A nanobody against a rhodanese-like domain

A phenylalanine on a strand, with two prolines in loops close by, marked the site on our target, a rhodanese-like domain-containing protein from Roseobacteraceae.

The target sequence was: MSPTEAHQAAQTGDILLVDIRRPDEWQKTGVPLHALTLDLRMQEFVSELQEARASHNQPIAVICARGVRSAKLSRQLEKAGIGPIFDVSEGMLGSRLGPGWLGHGLPVRKVQ

The starting nanobody was: EVQLVESGGGLVQAGGSLRLSCVASGITLGDGANAWYRQPPGNERDWVATILLKLAAAADSVKGRFTVSRDNAKNTLYLQMNSLEPEDTATYYCWDNKNKIWGQGTLVTVSS

Structure prediction before any mutation:
Amino acid sequence: MSPTEAHQAAQTGDILLVDIRRPDEWQKTGVPLHALTLDLRMQEFVSELQEARASHNQPIAVICARGVRSAKLSRQLEKAGIGPIFDVSEGMLGSRLGPGWLGHGLPVRKVQ
Amino acid sequence: EVQLVESGGGLVQAGGSLRLSCVASGITLGDGANAWYRQPPGNERDWVATILLKLAAAADSVKGRFTVSRDNAKNTLYLQMNSLEPEDTATYYCWDNKNKIWGQGTLVTVSS
């Protein structure tokens, strides 16, 4: 899923978009405008994720800094039967796949 | 009147193929999240496949055999089912995530 696609889908409520980075990373860049912030290191990460969904039918998209953490997480969630799950593989900062959320000039919000 | 109407169900032999259709009226499927679910006799409704924008995801049990697609000009969601097995016997339901509506279902019976 590209950052542009994720922004469009989150804006309309078609997905739950989740920024899985650390709070210090959120403060440095902001987070995607319509994203939930949920630290991947949180012990209750999976239960909080499922509670945040509008229904078990709502697709989830996950974003991290450069697509590494989100690729691993999306595969783990898929194997656990949690889905539909999409990976925003460009990340916030960009990767080999593209310039990322910030590089596309997509809107962010401040945390706190 | 807002509704999703599934069709294309029926009796098919194991190893056969079937194509389901879901026509939306009163709403536009557009680029939103649309999905197929199935309810085997006496069981809970299970996720089968989802299309969102141009991206598709499917349950592990149907990967490589089932393909979800959408024709926006016809406002129709499709499920191409190949290599059918008796375990695929279920009522298949169309879902629109944006409007939170289900279709009436179409029965698929796979005989050995």

Numbering ran sequentially along each chain, with no antibody scheme. Nothing was measured in a laboratory: every structure and every outcome was computed.

At the start, the nanobody's CDR2 covered that phenylalanine, Phe86, and the target's Met1. Its Trp47 and Thr50 rested on the target's Pro84, while Tyr37 and Trp95 met the target's Asn57. Each round mutated the nanobody and compared it with the reference, the best design up to then.

We began with p.Asn97Ser, and the modelled interaction got weaker. Asn97, in CDR3, had hydrogen-bonded to the backbone of the target's Asp14. Serine may have been too short to reach, though the variant could not be placed reliably enough to tell.

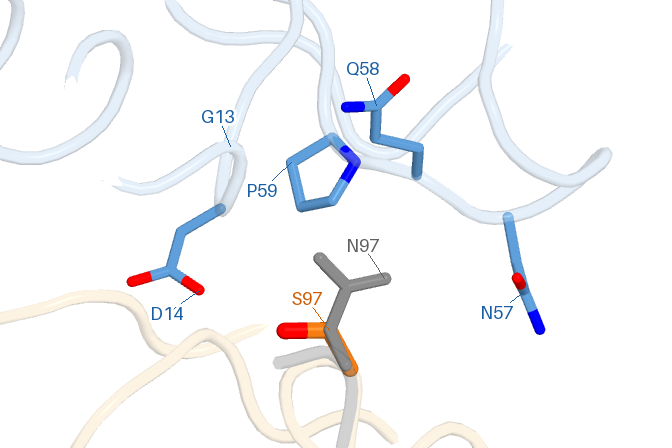
The mutation p.Asn97Ser near the target's Asp14, with the old side chain gray, the new one orange and target residues blue, as in all close-ups. Only one of the repeated predictions is pictured each time, with dashes for its possible hydrogen bonds; a bond that most other predictions lack is treated as absent in the text.

With p.Leu52Met, the predicted interaction also weakened. This CDR2 leucine had lain against the target's Met1 and Phe86. Methionine is hydrophobic too, but longer and more flexible, so shape perhaps mattered. Its own position was uncertain.

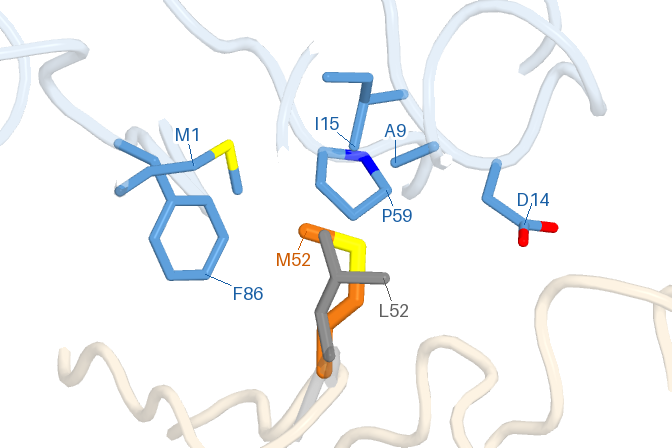
The mutation p.Leu52Met with the target's Met1, Ile15 and Phe86.

Round three, p.Lys100Arg, strengthened the modelled interaction and became the reference. Both lysine and arginine only grazed the target's Ala54 from CDR3, so the contacts did not explain the gain.

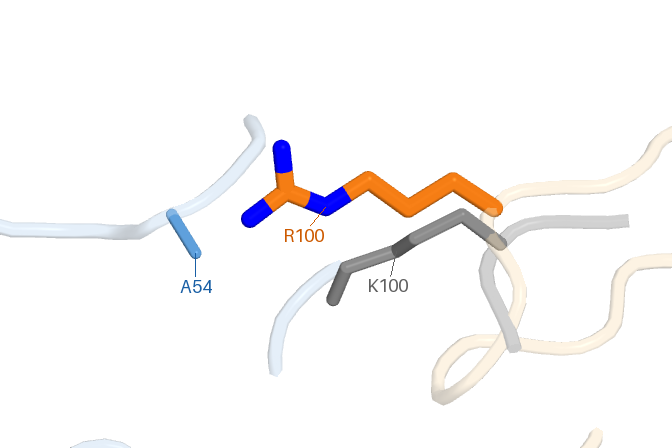
The mutation p.Lys100Arg beside the target's Ala54.

Next came p.Ala57Glu/p.Asn97Gln, and the computed interaction was far weaker. The nanobody's Ala57, in CDR2, had touched the target's Phe86, while Asn97 now merely brushed the loops around the target's Asp14 and Asn57. The variant had no dependable placement, and either mutation could have been responsible.

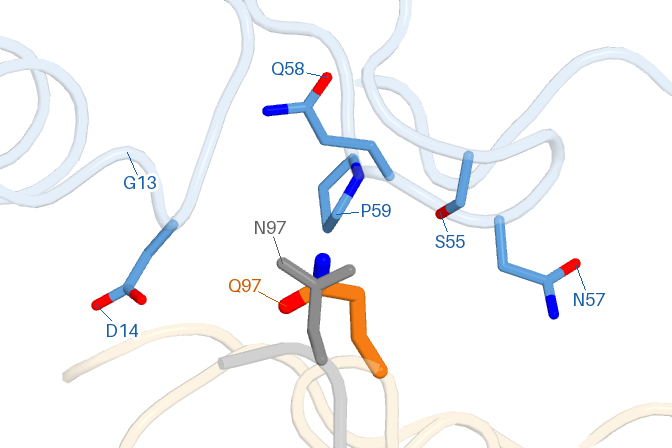
The p.Asn97Gln mutation of this pair, with the target's Asp14, Asn57 and Pro59.

The mutation p.Lys54Ser gave a weaker modelled interaction. This CDR2 lysine had made no consistent contact, and the variant's position was unclear. A lost long-range attraction to the acidic target residues nearby was possible, but the contacts offered no explanation.

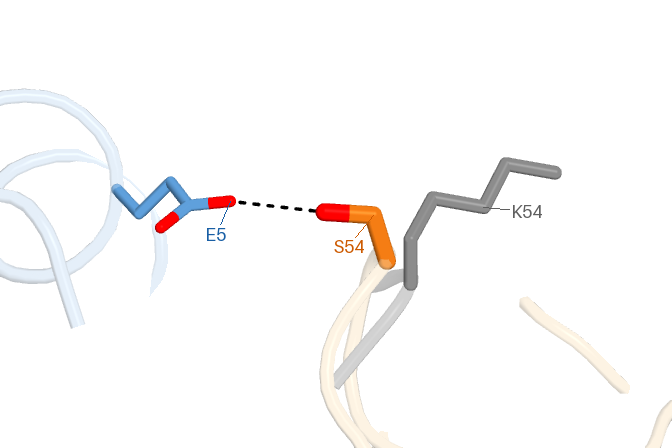
The mutation p.Lys54Ser near the target's Glu5.

For p.Ala57Asp, the predicted interaction became much weaker, with no trustworthy arrangement of the chains. Alanine's methyl group had sat against the target's Phe86. A carboxylate there would probably have to shed water with no compensating partner, which could also account for the earlier result with glutamate.

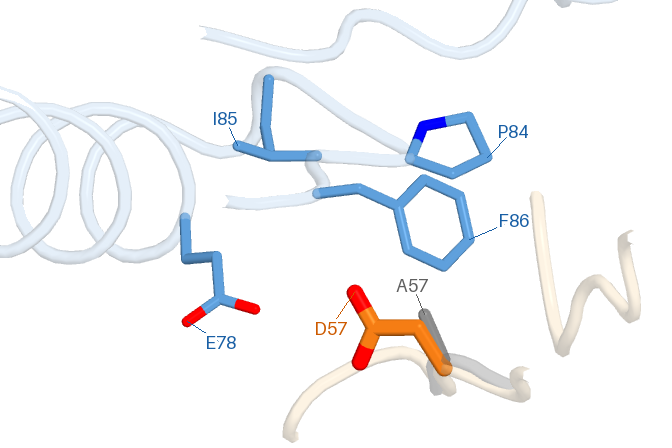
The mutation p.Ala57Asp with the target's Glu78, Pro84 and Phe86.

Round seven, p.Trp95Gly, weakened the modelled interaction. The CDR3 tryptophan had offered a broad surface to the target's Asn57. Glycine has no side chain and loosens the backbone, and either effect might explain why the complex became ill defined.

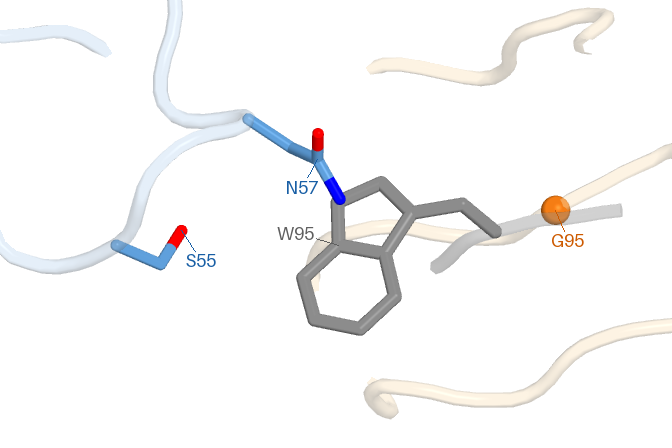
The mutation p.Trp95Gly beside the target's Ser55 and Asn57.

Under p.Thr50Glu/p.Arg100Ser, the computed interaction weakened sharply. Thr50, in CDR2, had leaned on the target's Pro84, and Arg100 had skimmed its Ala54. A charge against proline seemed a poor match, but the favorable arginine was lost too, and the uncertain structure could not separate the two effects.

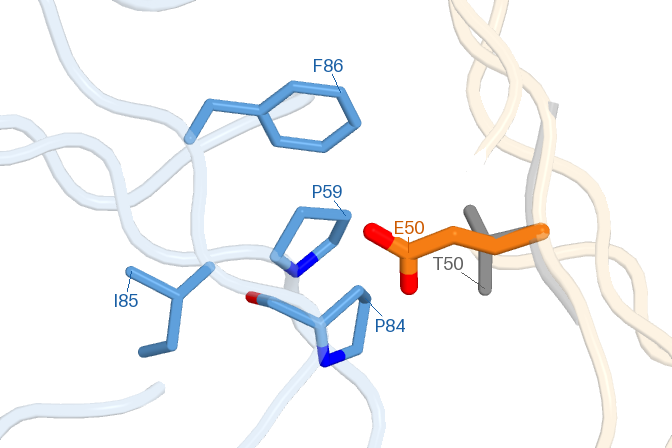
The p.Thr50Glu mutation, laid onto the earlier design's pose, with the target's Pro59, Pro84 and Phe86.

The pair p.Ala33Gln/p.Leu55Gly left the modelled interaction far weaker. Ala33, in CDR1, had fitted against the target's Pro59, and Leu55, in CDR2, against its Met1 and Phe86. Glutamine may have crowded the proline, or glycine may have loosened the loop. No convincing complex emerged, and neither mutation was tested alone.

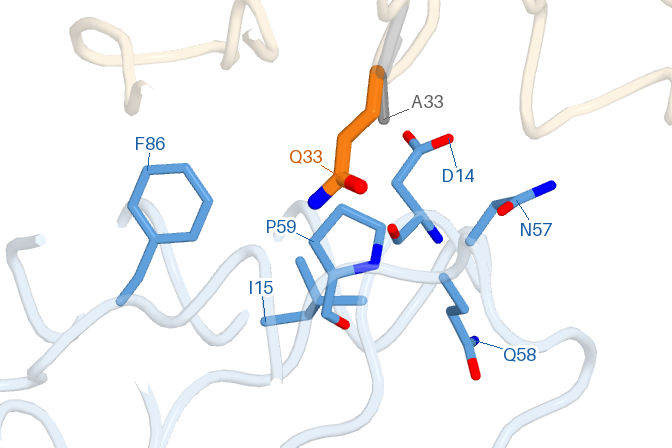
The p.Ala33Gln mutation, laid onto the earlier design's pose, with the target's Ile15, Pro59 and Phe86.

With p.Asn97Arg, the predicted interaction was much weaker, and the placement doubtful. Asparagine had lightly touched the target's Asp14 and Asn57 loops, where arginine was plausibly too bulky. Since the smaller serine had also lost ground, the position seemed to suit asparagine's particular size and polarity.

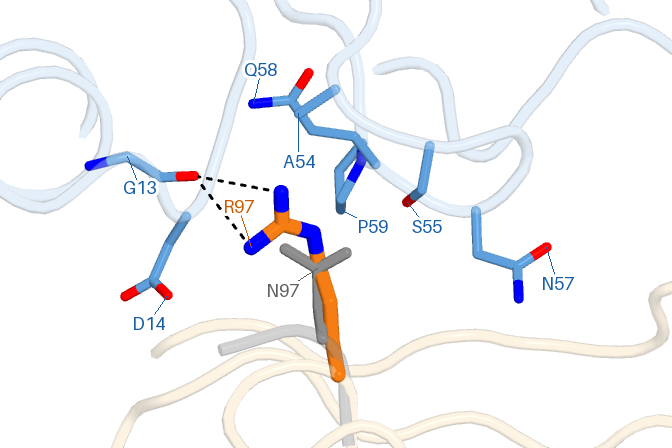
The mutation p.Asn97Arg among the target's Asp14, Asn57 and Pro59.

One position along, p.Lys98Tyr made the modelled interaction weaker. The CDR3 lysine had just reached the target's Asp14. Tyrosine's contacts could not be trusted, but removing a positive charge beside an acid was a likely cost.

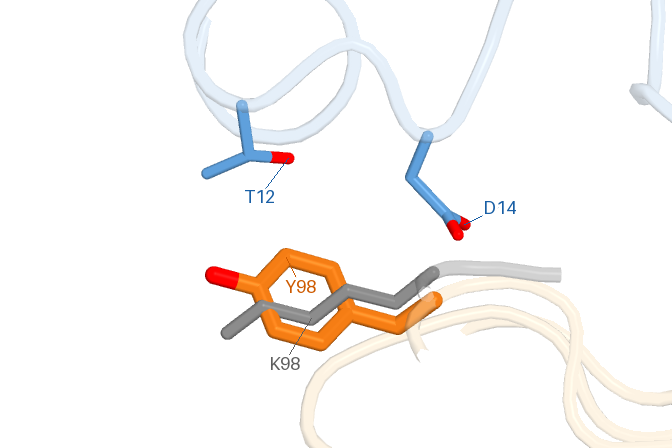
The mutation p.Lys98Tyr near the target's Thr12 and Asp14.

Round twelve, p.Leu53Val, brought a far weaker computed interaction. Leu53, in CDR2, had rested on Glu5 in the target's first helix. The shorter valine perhaps fitted poorly in the loop as it then stood, though no reliable structure showed this.

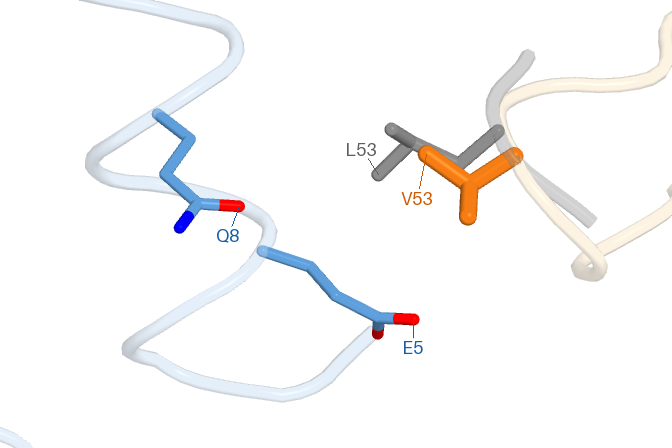
The mutation p.Leu53Val beside the target's Glu5 and Gln8.

After p.Gly32Leu/p.Leu55Ile, the modelled interaction was again much weaker. Gly32, in CDR1, had been at the edge of the target's Asp14, and Leu55 against its Met1 and Phe86. Added bulk at the first position or altered branching at the second could have interfered, and the unresolved complex implicated neither in particular.

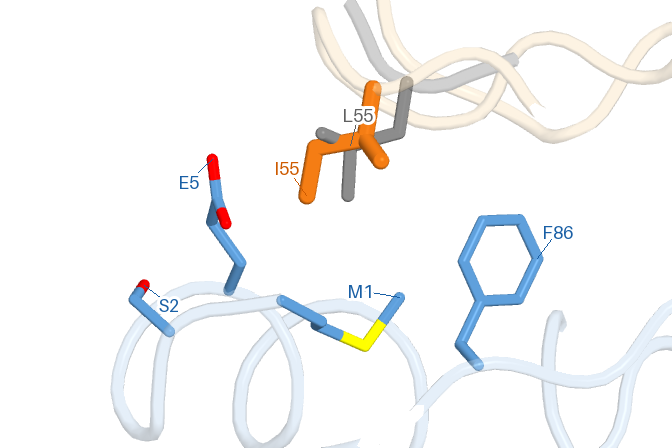
The p.Leu55Ile mutation of this pair, with the target's Met1, Glu5 and Phe86.

Then came p.Lys98Arg, and the predicted interaction grew stronger. Where lysine had only brushed the target's Asp14, arginine formed a salt bridge, probably helped by its longer reach and broad guanidinium group. It joined Arg100 in the reference.

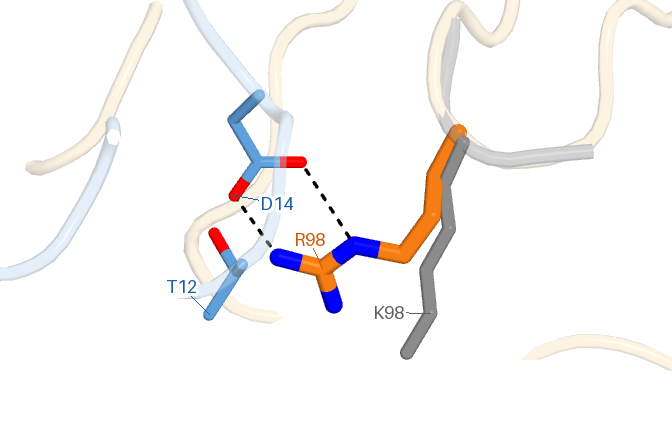
The mutation p.Lys98Arg with the target's Thr12 and Asp14.

The mutation p.Leu55Ser strengthened the modelled interaction and was carried forward. Serine kept leucine's contacts with the target's Met1 and Phe86 and added a hydrogen bond to its Glu5. Elsewhere, the nanobody's Thr50 reached Phe86 and Leu53 reached the target's Gln8, while Arg100 left Ala54. A small polar side chain apparently let the loop settle differently.

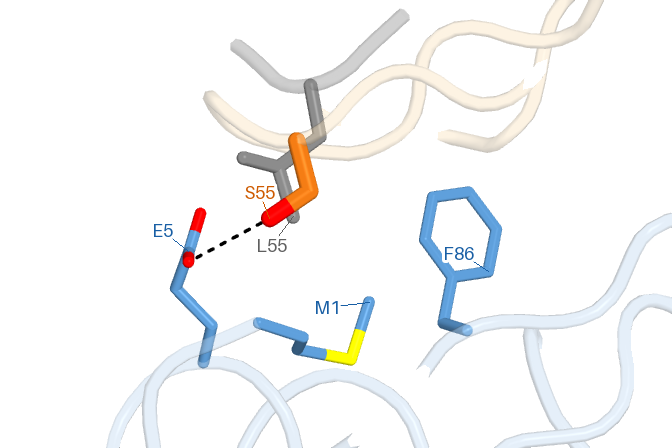
The mutation p.Leu55Ser with the target's Met1, Glu5 and Phe86.

With p.Leu52Val/p.Leu53Val, the computed interaction got stronger, and both were kept. Leu52 had by now touched the target's Met1, Ala9, Asp14 and Phe86. Val52 retained Met1 and Phe86 but traded the others for the nonpolar Ile15 and Pro59. Val53, like the leucine it replaced, lay against the target's Glu5 and Gln8. Because p.Leu53Val alone had been so costly earlier, its effect seemed to depend on context, perhaps on Val52 or Ser55. This round could not assign the gain to either valine.

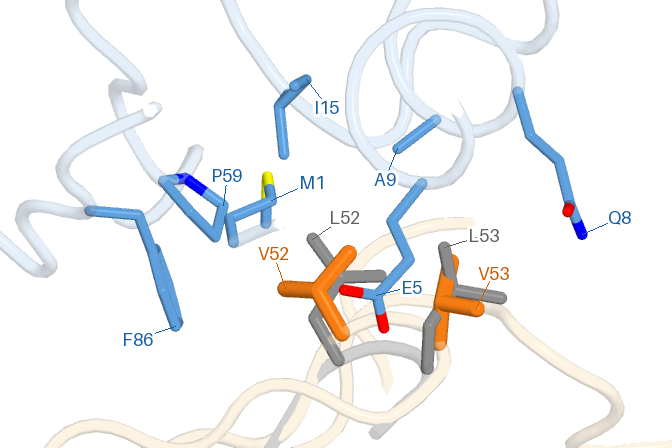
The mutations p.Leu52Val/p.Leu53Val with the target's Met1, Glu5, Gln8, Ile15, Pro59 and Phe86.

That design, p.Leu52Val/p.Leu53Val/p.Leu55Ser/p.Lys98Arg/p.Lys100Arg, was the best overall. Its interface was confidently modelled, and its predicted interaction was far stronger than at the start.

Its sequence was: EVQLVESGGGLVQAGGSLRLSCVASGITLGDGANAWYRQPPGNERDWVATIVVKSAAAADSVKGRFTVSRDNAKNTLYLQMNSLEPEDTATYYCWDNRNRIWGQGTLVTVSS

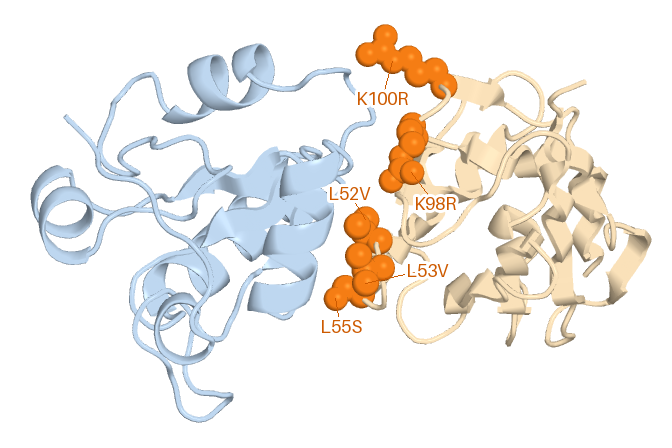
The whole final complex, with the target pale blue, the nanobody pale orange and side chains that differ from the start as orange spheres.

So what did this target want? The predictions favored compact, uncharged side chains over its Met1, Ile15, Pro59, Pro84 and Phe86, supplied by the nanobody's Ala33, Thr50, Val52 and Ala57. They retained aromatics at the flanks, with Trp47 on the target's Pro84 and both Tyr37 and Trp95 at its Asn57.

Around that patch they favored polar partners. The nanobody's Ser55 and the backbone of Lys54 hydrogen-bonded to the target's Glu5, and Asp31 to its Gln8. Arg98 and Lys63 formed salt bridges with the target's Asp14 and Glu78, although the nanobody's Asp60 remained close to Glu78's like charge. Arginine was also preferred at nanobody position 100, for no evident structural reason.

The predictions argued against an acid facing the target's Phe86, methionine at nanobody position 52, stripping away Trp95, replacing Asn97, and removing the positive charge at 54 or 98. They favored valine at 53 only in company, in a CDR2 that also carried Val52 and Ser55.